# Editing a Minibinder Against Dihydrofolate Reductase

The target was a bacterial dihydrofolate reductase, the enzyme that reduces dihydrofolate to tetrahydrofolate. Its site comprised a helix and neighbouring loops, with nonpolar side chains lying among positively charged ones.

Target sequence: MIGLVWAQASNGVIGRDGTLPWHLPEDLKHFRTLTAGTTVLMGRRTWESLPPRFRPLPGRRNLVLSRSQQEGVETFPDLRQALAVASGDVWVIGGAAVYQAALPFADRIVVTEIREAFEGDTRAPELRRPPDSVGDWQESSTGLHYRFLNWDGHSAEKAP

Starting binder, a helical protein of 65 residues: MSFAELYAYLFSPERQKERKEFLKKVDDDNIFKAAKEYVKKYFNIDDEDKLDKIAYMMIMFYYLL

Here is the predicted structure of the unmutated complex.
């Protein structure tokens, strides 16, 4: 199974200066629940954005897309080579270019939608069909409002 | 205590175990408030933005490590 997971603001922002522009503890827990014991796949910029103690993310096989070898992690020059060695469940965790490249392979897309808008320099890929499930709006302990969206099955991405 | 000293304290390997045991007992709905109270209790931080950032990093280490 190949899944994509991200959180996005109402204006589509997923990042600013290599970090998330919000505090959302509930999304951190959700991310752990989805990815623990699996393989995580990310671009070089996302890898570099992790604080050193999260490199690699523990309890997960970490795969990084980069043309140059990255110290201490399995590195691949492109998505297909990384997917060829992955086994079990794989979660793509960013960034925007990697999400876009992975869309044709996605069996699942899981999105945390944040009601509030944020300034940012990186945006989510556009999905061409509505989610298969939409969770209820919830209020974070930080005061933000969020919900979980799911796309399931083959061609969760660009069809039709 | 300076921000750099607080950061080193909160993210040392020994203190990770203490933070995990503290947060493990807290309901998810209260985790941000509890983390802020924990950091404030030990460090007399007046800056709410700094307090929020440190508390969020504590939670991030709890969930992702």
């Amino acid at each position: 199974m190949i899944g994509l997971v991200w959180a996005q603001a109402s204006n589509g922002v997923i990042g600013r200066d290599g970090t998330l522009p919000w505090h959302l503890p509930e999304d951190l827990k959700h991310f752990r629940t989805l990815t623990a014991g699996t393989t995580v796949l990310m671009g070089r910029r996302t890898w570099e954005s992790l604080p050193p103690r999260f490199r690699p993310l523990p309890g997960r096989r970490n795969l990084v897309l980069s043309r140059s070898q990255q110290e201490g992690v399995e590195t691949f020059p492109d998505l297909r080579q990384a997917l060829a060695v992955a086994s079990g469940d794989v979660w793509v965790i960013g960034g925007a270019a990697v999400y876009q490249a992975a869309l044709p392979f996605a069996d699942r897309i899981v999105v945390t939608e944040i009601r509030e808008a944020f300034e940012g320099d990186t945006r989510a890929p556009e999905l061409r069909r509505p989610p298969d499930s939409v969770g209820d709006w919830q209020e974070s302990s930080t005061g933000l409002h969020y919900r979980f969206l799911n796309w399931d099955g083959h061609s969760a991405e660009k069809a039709p | 205590m300076s921000f750099a000293e607080l950061y080193a304290y909160l993210f040392s390997p020994e203190r990770q175990k203490e933070r995990k045991e503290f947060l493990k007992k807290v309901d998810d709905d209260n985790i941000f408030k509890a983390a802020k109270e924990y950091v404030k209790k030990y460090f007399n931080i007046d800056d709410e933005d700094k307090l929020d950032k440190i508390a969020y990093m504590m939670i991030m280490f709890y969930y992702l490590l």

Nothing was measured experimentally: all structures and binding effects were computed. Each trial edited the working design, the best one so far, and was compared with it. Edits were discarded unless described as carried forward.

## Trial 1

What p.Phe11Glu+p.Leu65Trp did was reduce predicted binding. Binder Phe11 had made a backbone hydrogen bond to target Arg53, while Leu65 lay against target Arg53, Phe54 and Pro58. The edited binder could not be placed reliably, and neither edit could be blamed alone.

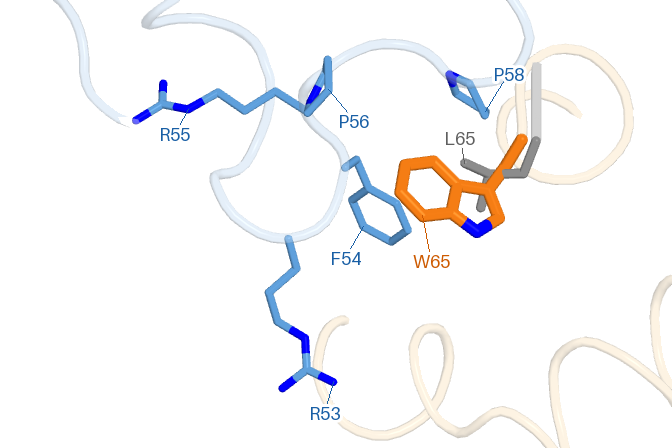
The p.Leu65Trp edit, old side chain gray and new orange, with target Arg53, Phe54 and Pro58 among the residues in blue. The close-ups each come from a single predicted structure, whose polar contacts are dashed; the text goes by what most predictions agree on, which may be fewer bonds.

## Trial 2

Predicted binding after p.Tyr63His deteriorated sharply. Binder Tyr63 had covered Pro25, Leu28 and Lys29 of the target helix, and no dependable complex emerged without it. The smaller, more polar histidine ring probably covered this surface poorly.

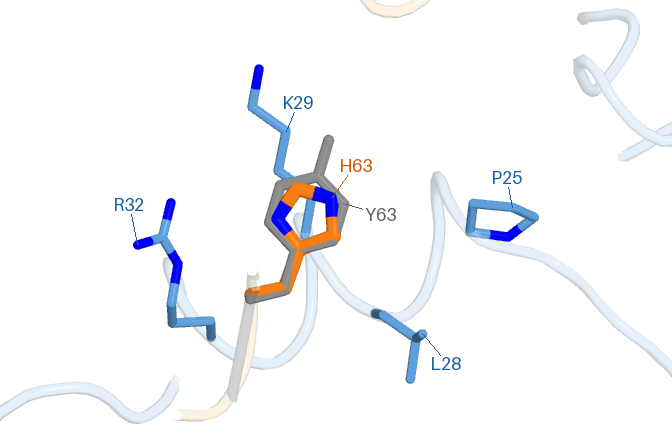
The p.Tyr63His edit beside target Pro25, Leu28, Lys29 and Arg32.

## Trial 3

Bearing p.Lys53Arg+p.Leu64Val, the binder was predicted to bind much less strongly, and its placement became uncertain. Binder Lys53 had only grazed target His23, whereas Leu64 had nestled against target Phe31, Arg32 and Phe54, its backbone hydrogen-bonded to target Arg60. Valine's shorter reach was a plausible cause, although the edits were not separated.

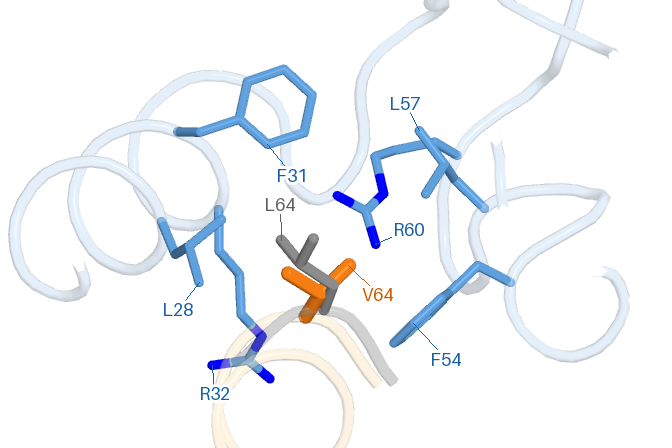
The p.Leu64Val edit among target Phe31, Arg32, Phe54 and Arg60.

## Trial 4

What p.Ile59Gln did was weaken predicted binding. Binder Ile59 had rested on target Pro25, and the variant gave no trustworthy arrangement. Proline's ring offers no hydrogen-bonding partner, so a polar amide presumably suited it less than a hydrocarbon did.

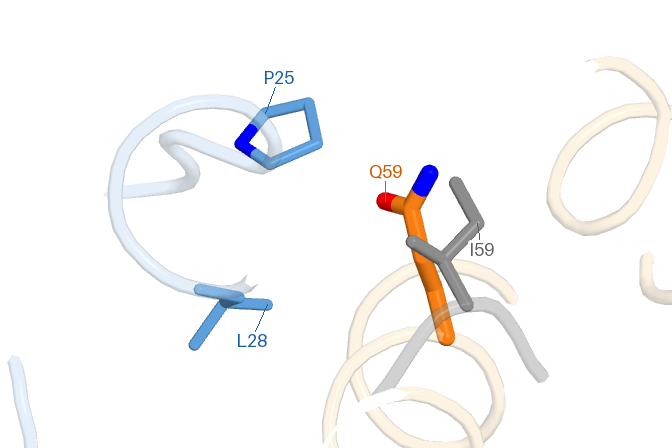
The p.Ile59Gln edit beside target Pro25 and Leu28.

## Trial 5

Predicted binding after p.Asp29Ser+p.Phe32Trp+p.Asp49Glu improved. Binder Phe32 had contacted target Ser141 and Thr142; tryptophan kept both and also reached target His23 and Pro25. Binder residue 29 still only brushed target Ser141, and residue 49 had no lasting contact in either form. The larger ring, bridging separate parts of the site, was the likeliest contributor, though it was not tested alone. All three edits were carried forward.

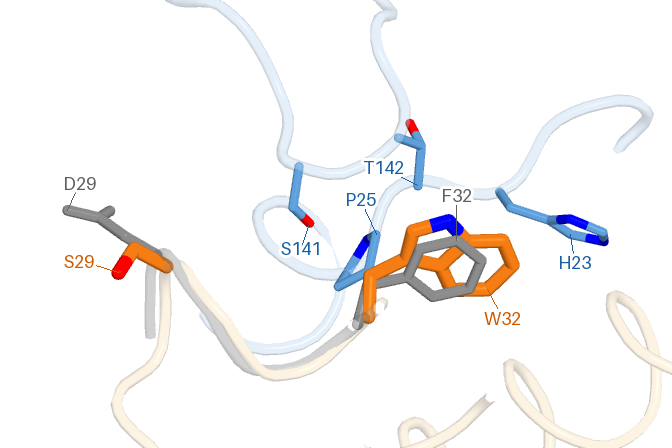
The p.Phe32Trp+p.Asp29Ser edits with target His23, Pro25, Ser141 and Thr142.

## Trial 6

Bearing p.Ile59Gln, the new working design was predicted to bind far less strongly. Isoleucine had still met target Pro25, and with glutamine the complex again became uncertain. The added reach of binder Trp32 apparently could not compensate.

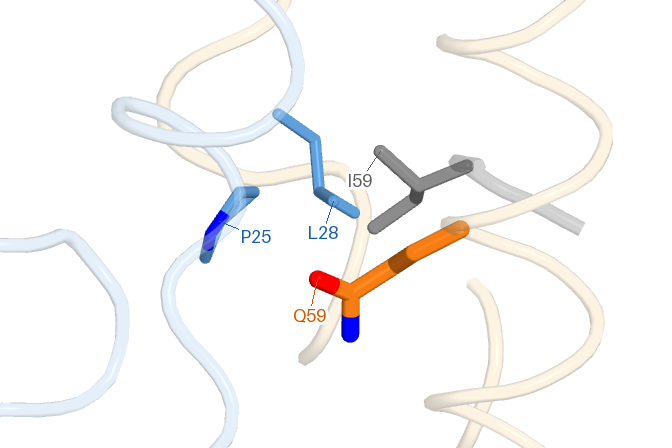
The p.Ile59Gln edit near target Pro25 and Leu28.

## Trial 7

What p.Ile59Asp+p.Phe61Met did was greatly reduce predicted binding, leaving no reliable placement. The original side chains had contacted target Pro25 and Phe54, respectively. Burying a charge against proline was probably costly, and losing an aromatic partner for target Phe54 may have added to that cost.

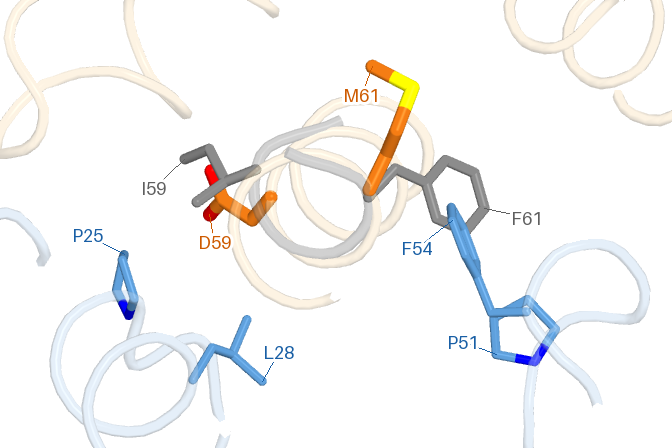
The p.Ile59Asp+p.Phe61Met edits with target Pro25, Leu28, Pro51 and Phe54.

## Trial 8

Computed binding after p.Tyr7Phe+p.Ile31Val+p.Phe61Leu deteriorated. Binder residues 7 and 61 still met target Arg53 and Phe54, respectively, and Val31 engaged target Pro25 more fully than isoleucine had. Elsewhere, binder Trp32 lost that proline while Leu64 gained target Leu28. Trimming these side chains may have loosened the fit, but the mixed contacts singled out no cause.

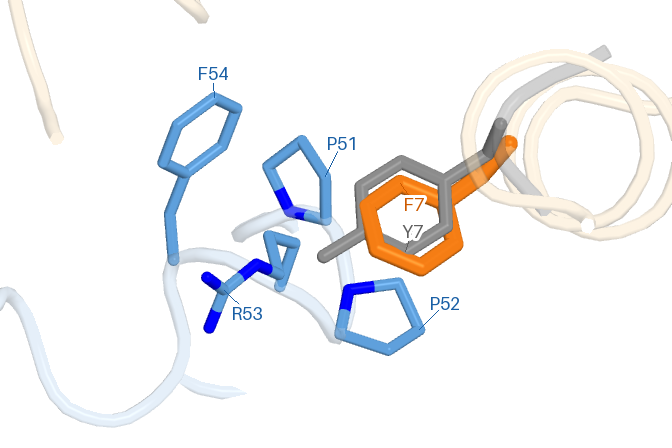
The p.Tyr7Phe edit beside target Pro51, Pro52, Arg53 and Phe54.

## Trial 9

Bearing p.Phe11Tyr+p.Gln16Glu, the binder was predicted to bind more strongly. Neither new residue held a persistent contact, and the backbone hydrogen bond from binder position 11 to target Arg53 disappeared. Binder Phe3, however, now settled against target Pro51 and Phe54, while binder Leu64 and Leu65 lost target Arg32 and Pro58, respectively. This suggested an indirect benefit, perhaps a shift of the binder's first helix. Both edits were carried forward.

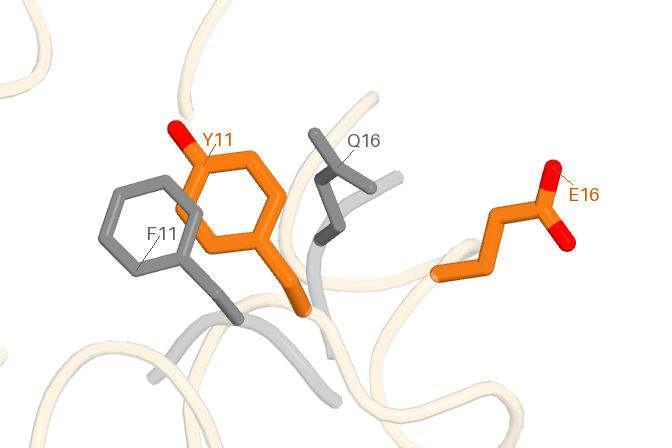
The p.Phe11Tyr+p.Gln16Glu edits, with the old binder superimposed on the new and no target residue near enough to draw.

## Trial 10

What p.Ala4Glu did was boost predicted binding. Alanine had made no sustained contact. Glutamate lay against target Pro52 and Arg53, hydrogen-bonded to the arginine's backbone and formed a salt bridge with its side chain. Its length and negative charge evidently suited this positively charged loop, and the edit was carried forward.

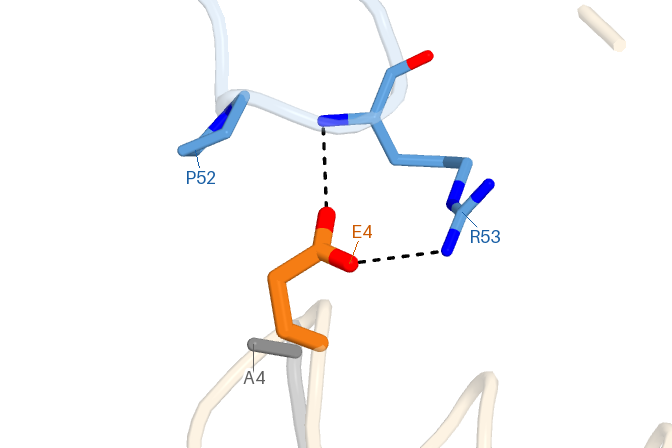
The p.Ala4Glu edit beside target Pro52 and Arg53.

## Trial 11

Modelled binding after p.Val39Leu+p.Asp52Asn+p.Met57Val deteriorated. Binder positions 39 and 57 had no regular target contact before or after, and position 52 still skimmed target His23. Binder Leu64 regained target Arg32 but lost its backbone hydrogen bond to target Arg60. Altered packing within the binder may have been transmitted to the interface.

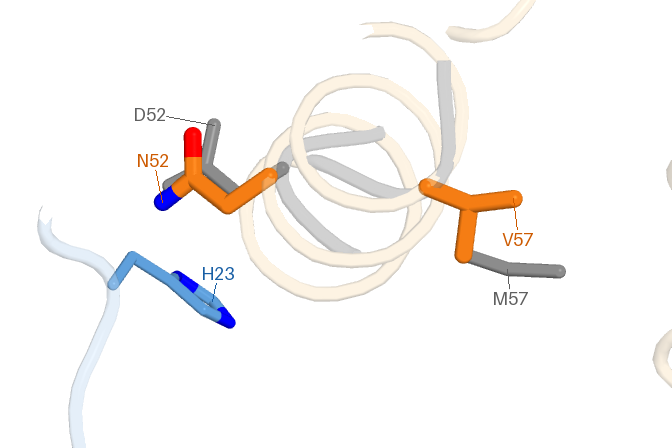
The p.Asp52Asn+p.Met57Val edits with target His23.

## Trial 12

Bearing p.Phe3Leu+p.Ile59Val+p.Leu64Ala, the binder was expected to bind much less strongly and could not be positioned with confidence. Each edit shrank a contacting side chain: Phe3 had met target Pro51 and Phe54, Ile59 target Pro25, and Leu64 target Phe31 and Phe54. The combined loss of nonpolar surface was the probable cause.

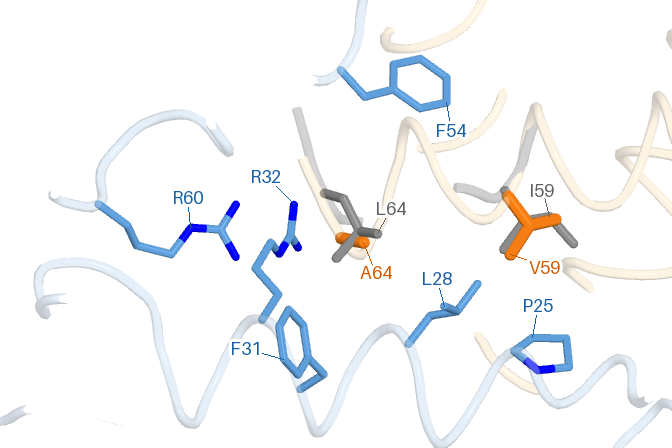
The p.Leu64Ala+p.Ile59Val edits among target Pro25, Leu28, Phe31 and Phe54.

## Trial 13

What p.Glu4Val+p.Leu64Met did was sharply reduce predicted binding. Binder Val4 lost all of glutamate's interactions with target Pro52 and Arg53, although binder Tyr7 gained a hydrogen bond to that arginine. Met64 preserved leucine's contacts with target Phe31, Phe54 and Arg60. Together with trial 10, this pointed to the missing glutamate, without excluding a cost from methionine.

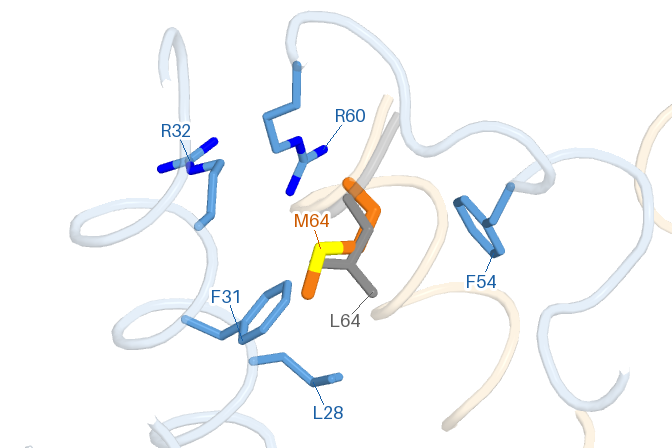
The p.Leu64Met edit among target Phe31, Phe54 and Arg60.

## Trial 14

Predicted binding after p.Pro13Glu+p.Asp52Asn deteriorated greatly. Unlike proline, binder Glu13 grazed target Arg53, while residue 52 stayed at the fringe of target His23. Binder Glu16 gained a salt bridge to target Arg53, and Leu64 reached target Arg32. However, binder Phe3 left target Pro51 and Phe54, and Glu4 lost its hydrogen bond to the target backbone. Removing a rigid loop proline may have displaced the first helix, outweighing the new salt bridge.

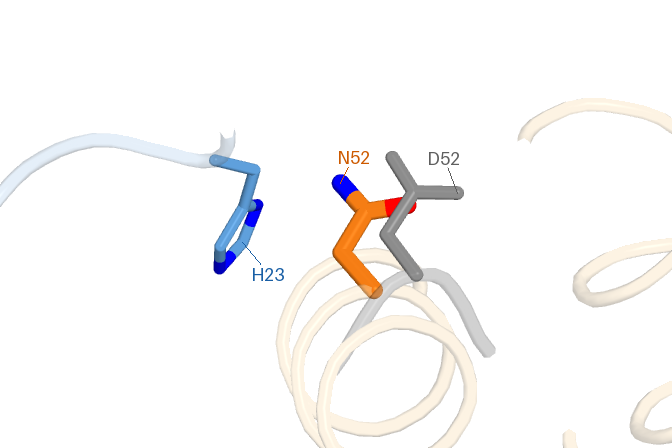
The p.Asp52Asn edit beside target His23.

## Trial 15

Bearing p.Asp52Asn alone, the binder was predicted to bind with about unchanged strength. Either side chain made only glancing contact with target His23, so the charge seemed dispensable. By inference, the losses in trials 11 and 14 depended on the accompanying edits. The working design kept Asp52.

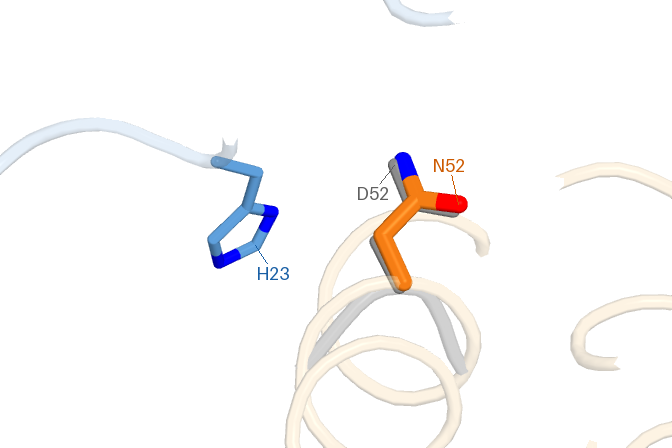
The p.Asp52Asn edit near target His23.

## Trial 16

What p.Tyr38Met+p.Asp52Asn did was lower predicted binding. Binder residue 38 had no consistent target contact in either form, and residue 52 still brushed target His23, so the contacts offered no explanation. Trial 15 implicated the loss of Tyr38, which perhaps supported the binder's fold.

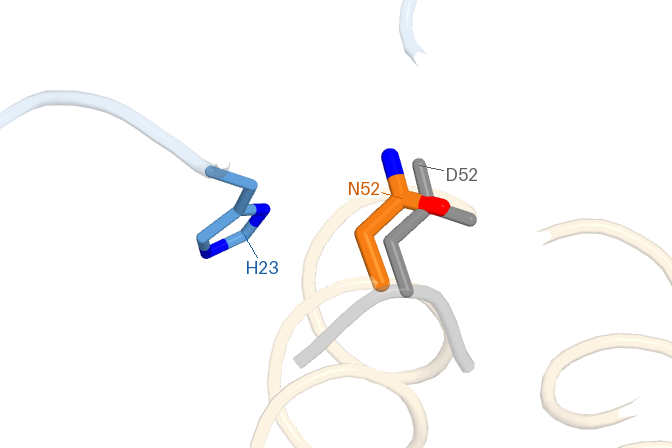
The p.Asp52Asn edit with target His23.

## Trial 17

Computed binding after p.Ile59Gln deteriorated severely. This time the complex could be modelled, and glutamine lay on target Pro25 as isoleucine had. Contact alone was apparently insufficient: the shape and nonpolar character of the side chain seemed to matter.

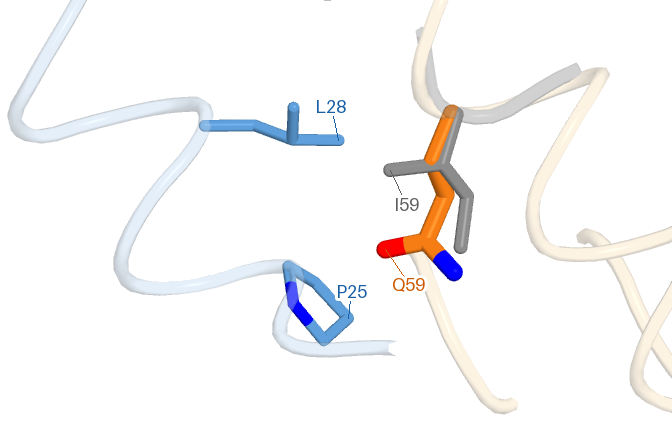
The p.Ile59Gln edit with target Pro25 and Leu28.

## The resulting design

The best design overall arose in trial 10 and carried p.Ala4Glu+p.Phe11Tyr+p.Gln16Glu+p.Asp29Ser+p.Phe32Trp+p.Asp49Glu. Its predicted binding was far better than that of the starting binder, and its interface was modelled with confidence.

Final sequence: MSFEELYAYLYSPEREKERKEFLKKVDDSNIWKAAKEYVKKYFNIDDEEKLDKIAYMMIMFYYLL

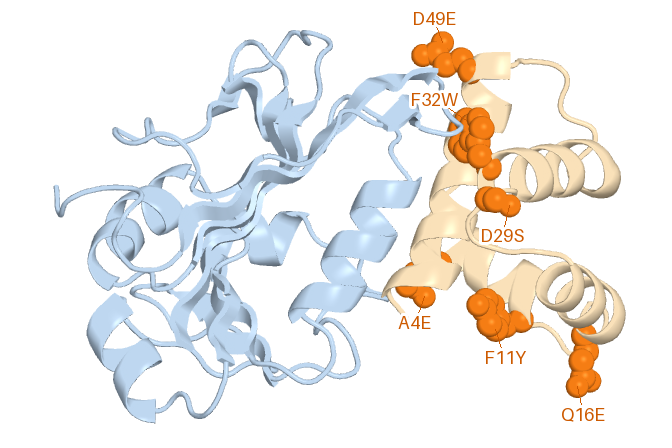
The final complex, target pale blue and binder pale orange, with side chains that differ from the start as orange spheres.

The predictions favored a broad nonpolar face along the binder's fourth helix and tail. Binder Tyr56, Ile59, Met60 and Tyr63 covered the target helix around Pro25 and Leu28, with Tyr56 also hydrogen-bonding to the backbone of target Leu24. Binder Met60, Phe61, Leu64 and Leu65 surrounded target Phe54, and the Leu64 backbone bonded to target Arg60.

Around this face, the favored design used aromatic rings to extend coverage: Trp32 spanned target His23, Pro25, Ser141 and Thr142, Phe3 met target Pro51 and Phe54, and Tyr7 met target Arg53. Acidic side chains paired with basic ones, binder Glu4 with target Arg53 and binder Asp28 with target Lys29.

The predictions argued against polar residues at binder position 59 and histidine at 63. Less directly, since these edits came in combinations, they disfavored shrinking Leu64, removing Glu4, and replacing Phe61, Pro13 or Tyr38. The last two made no steady contact with the target, but may have helped hold the binding face in shape.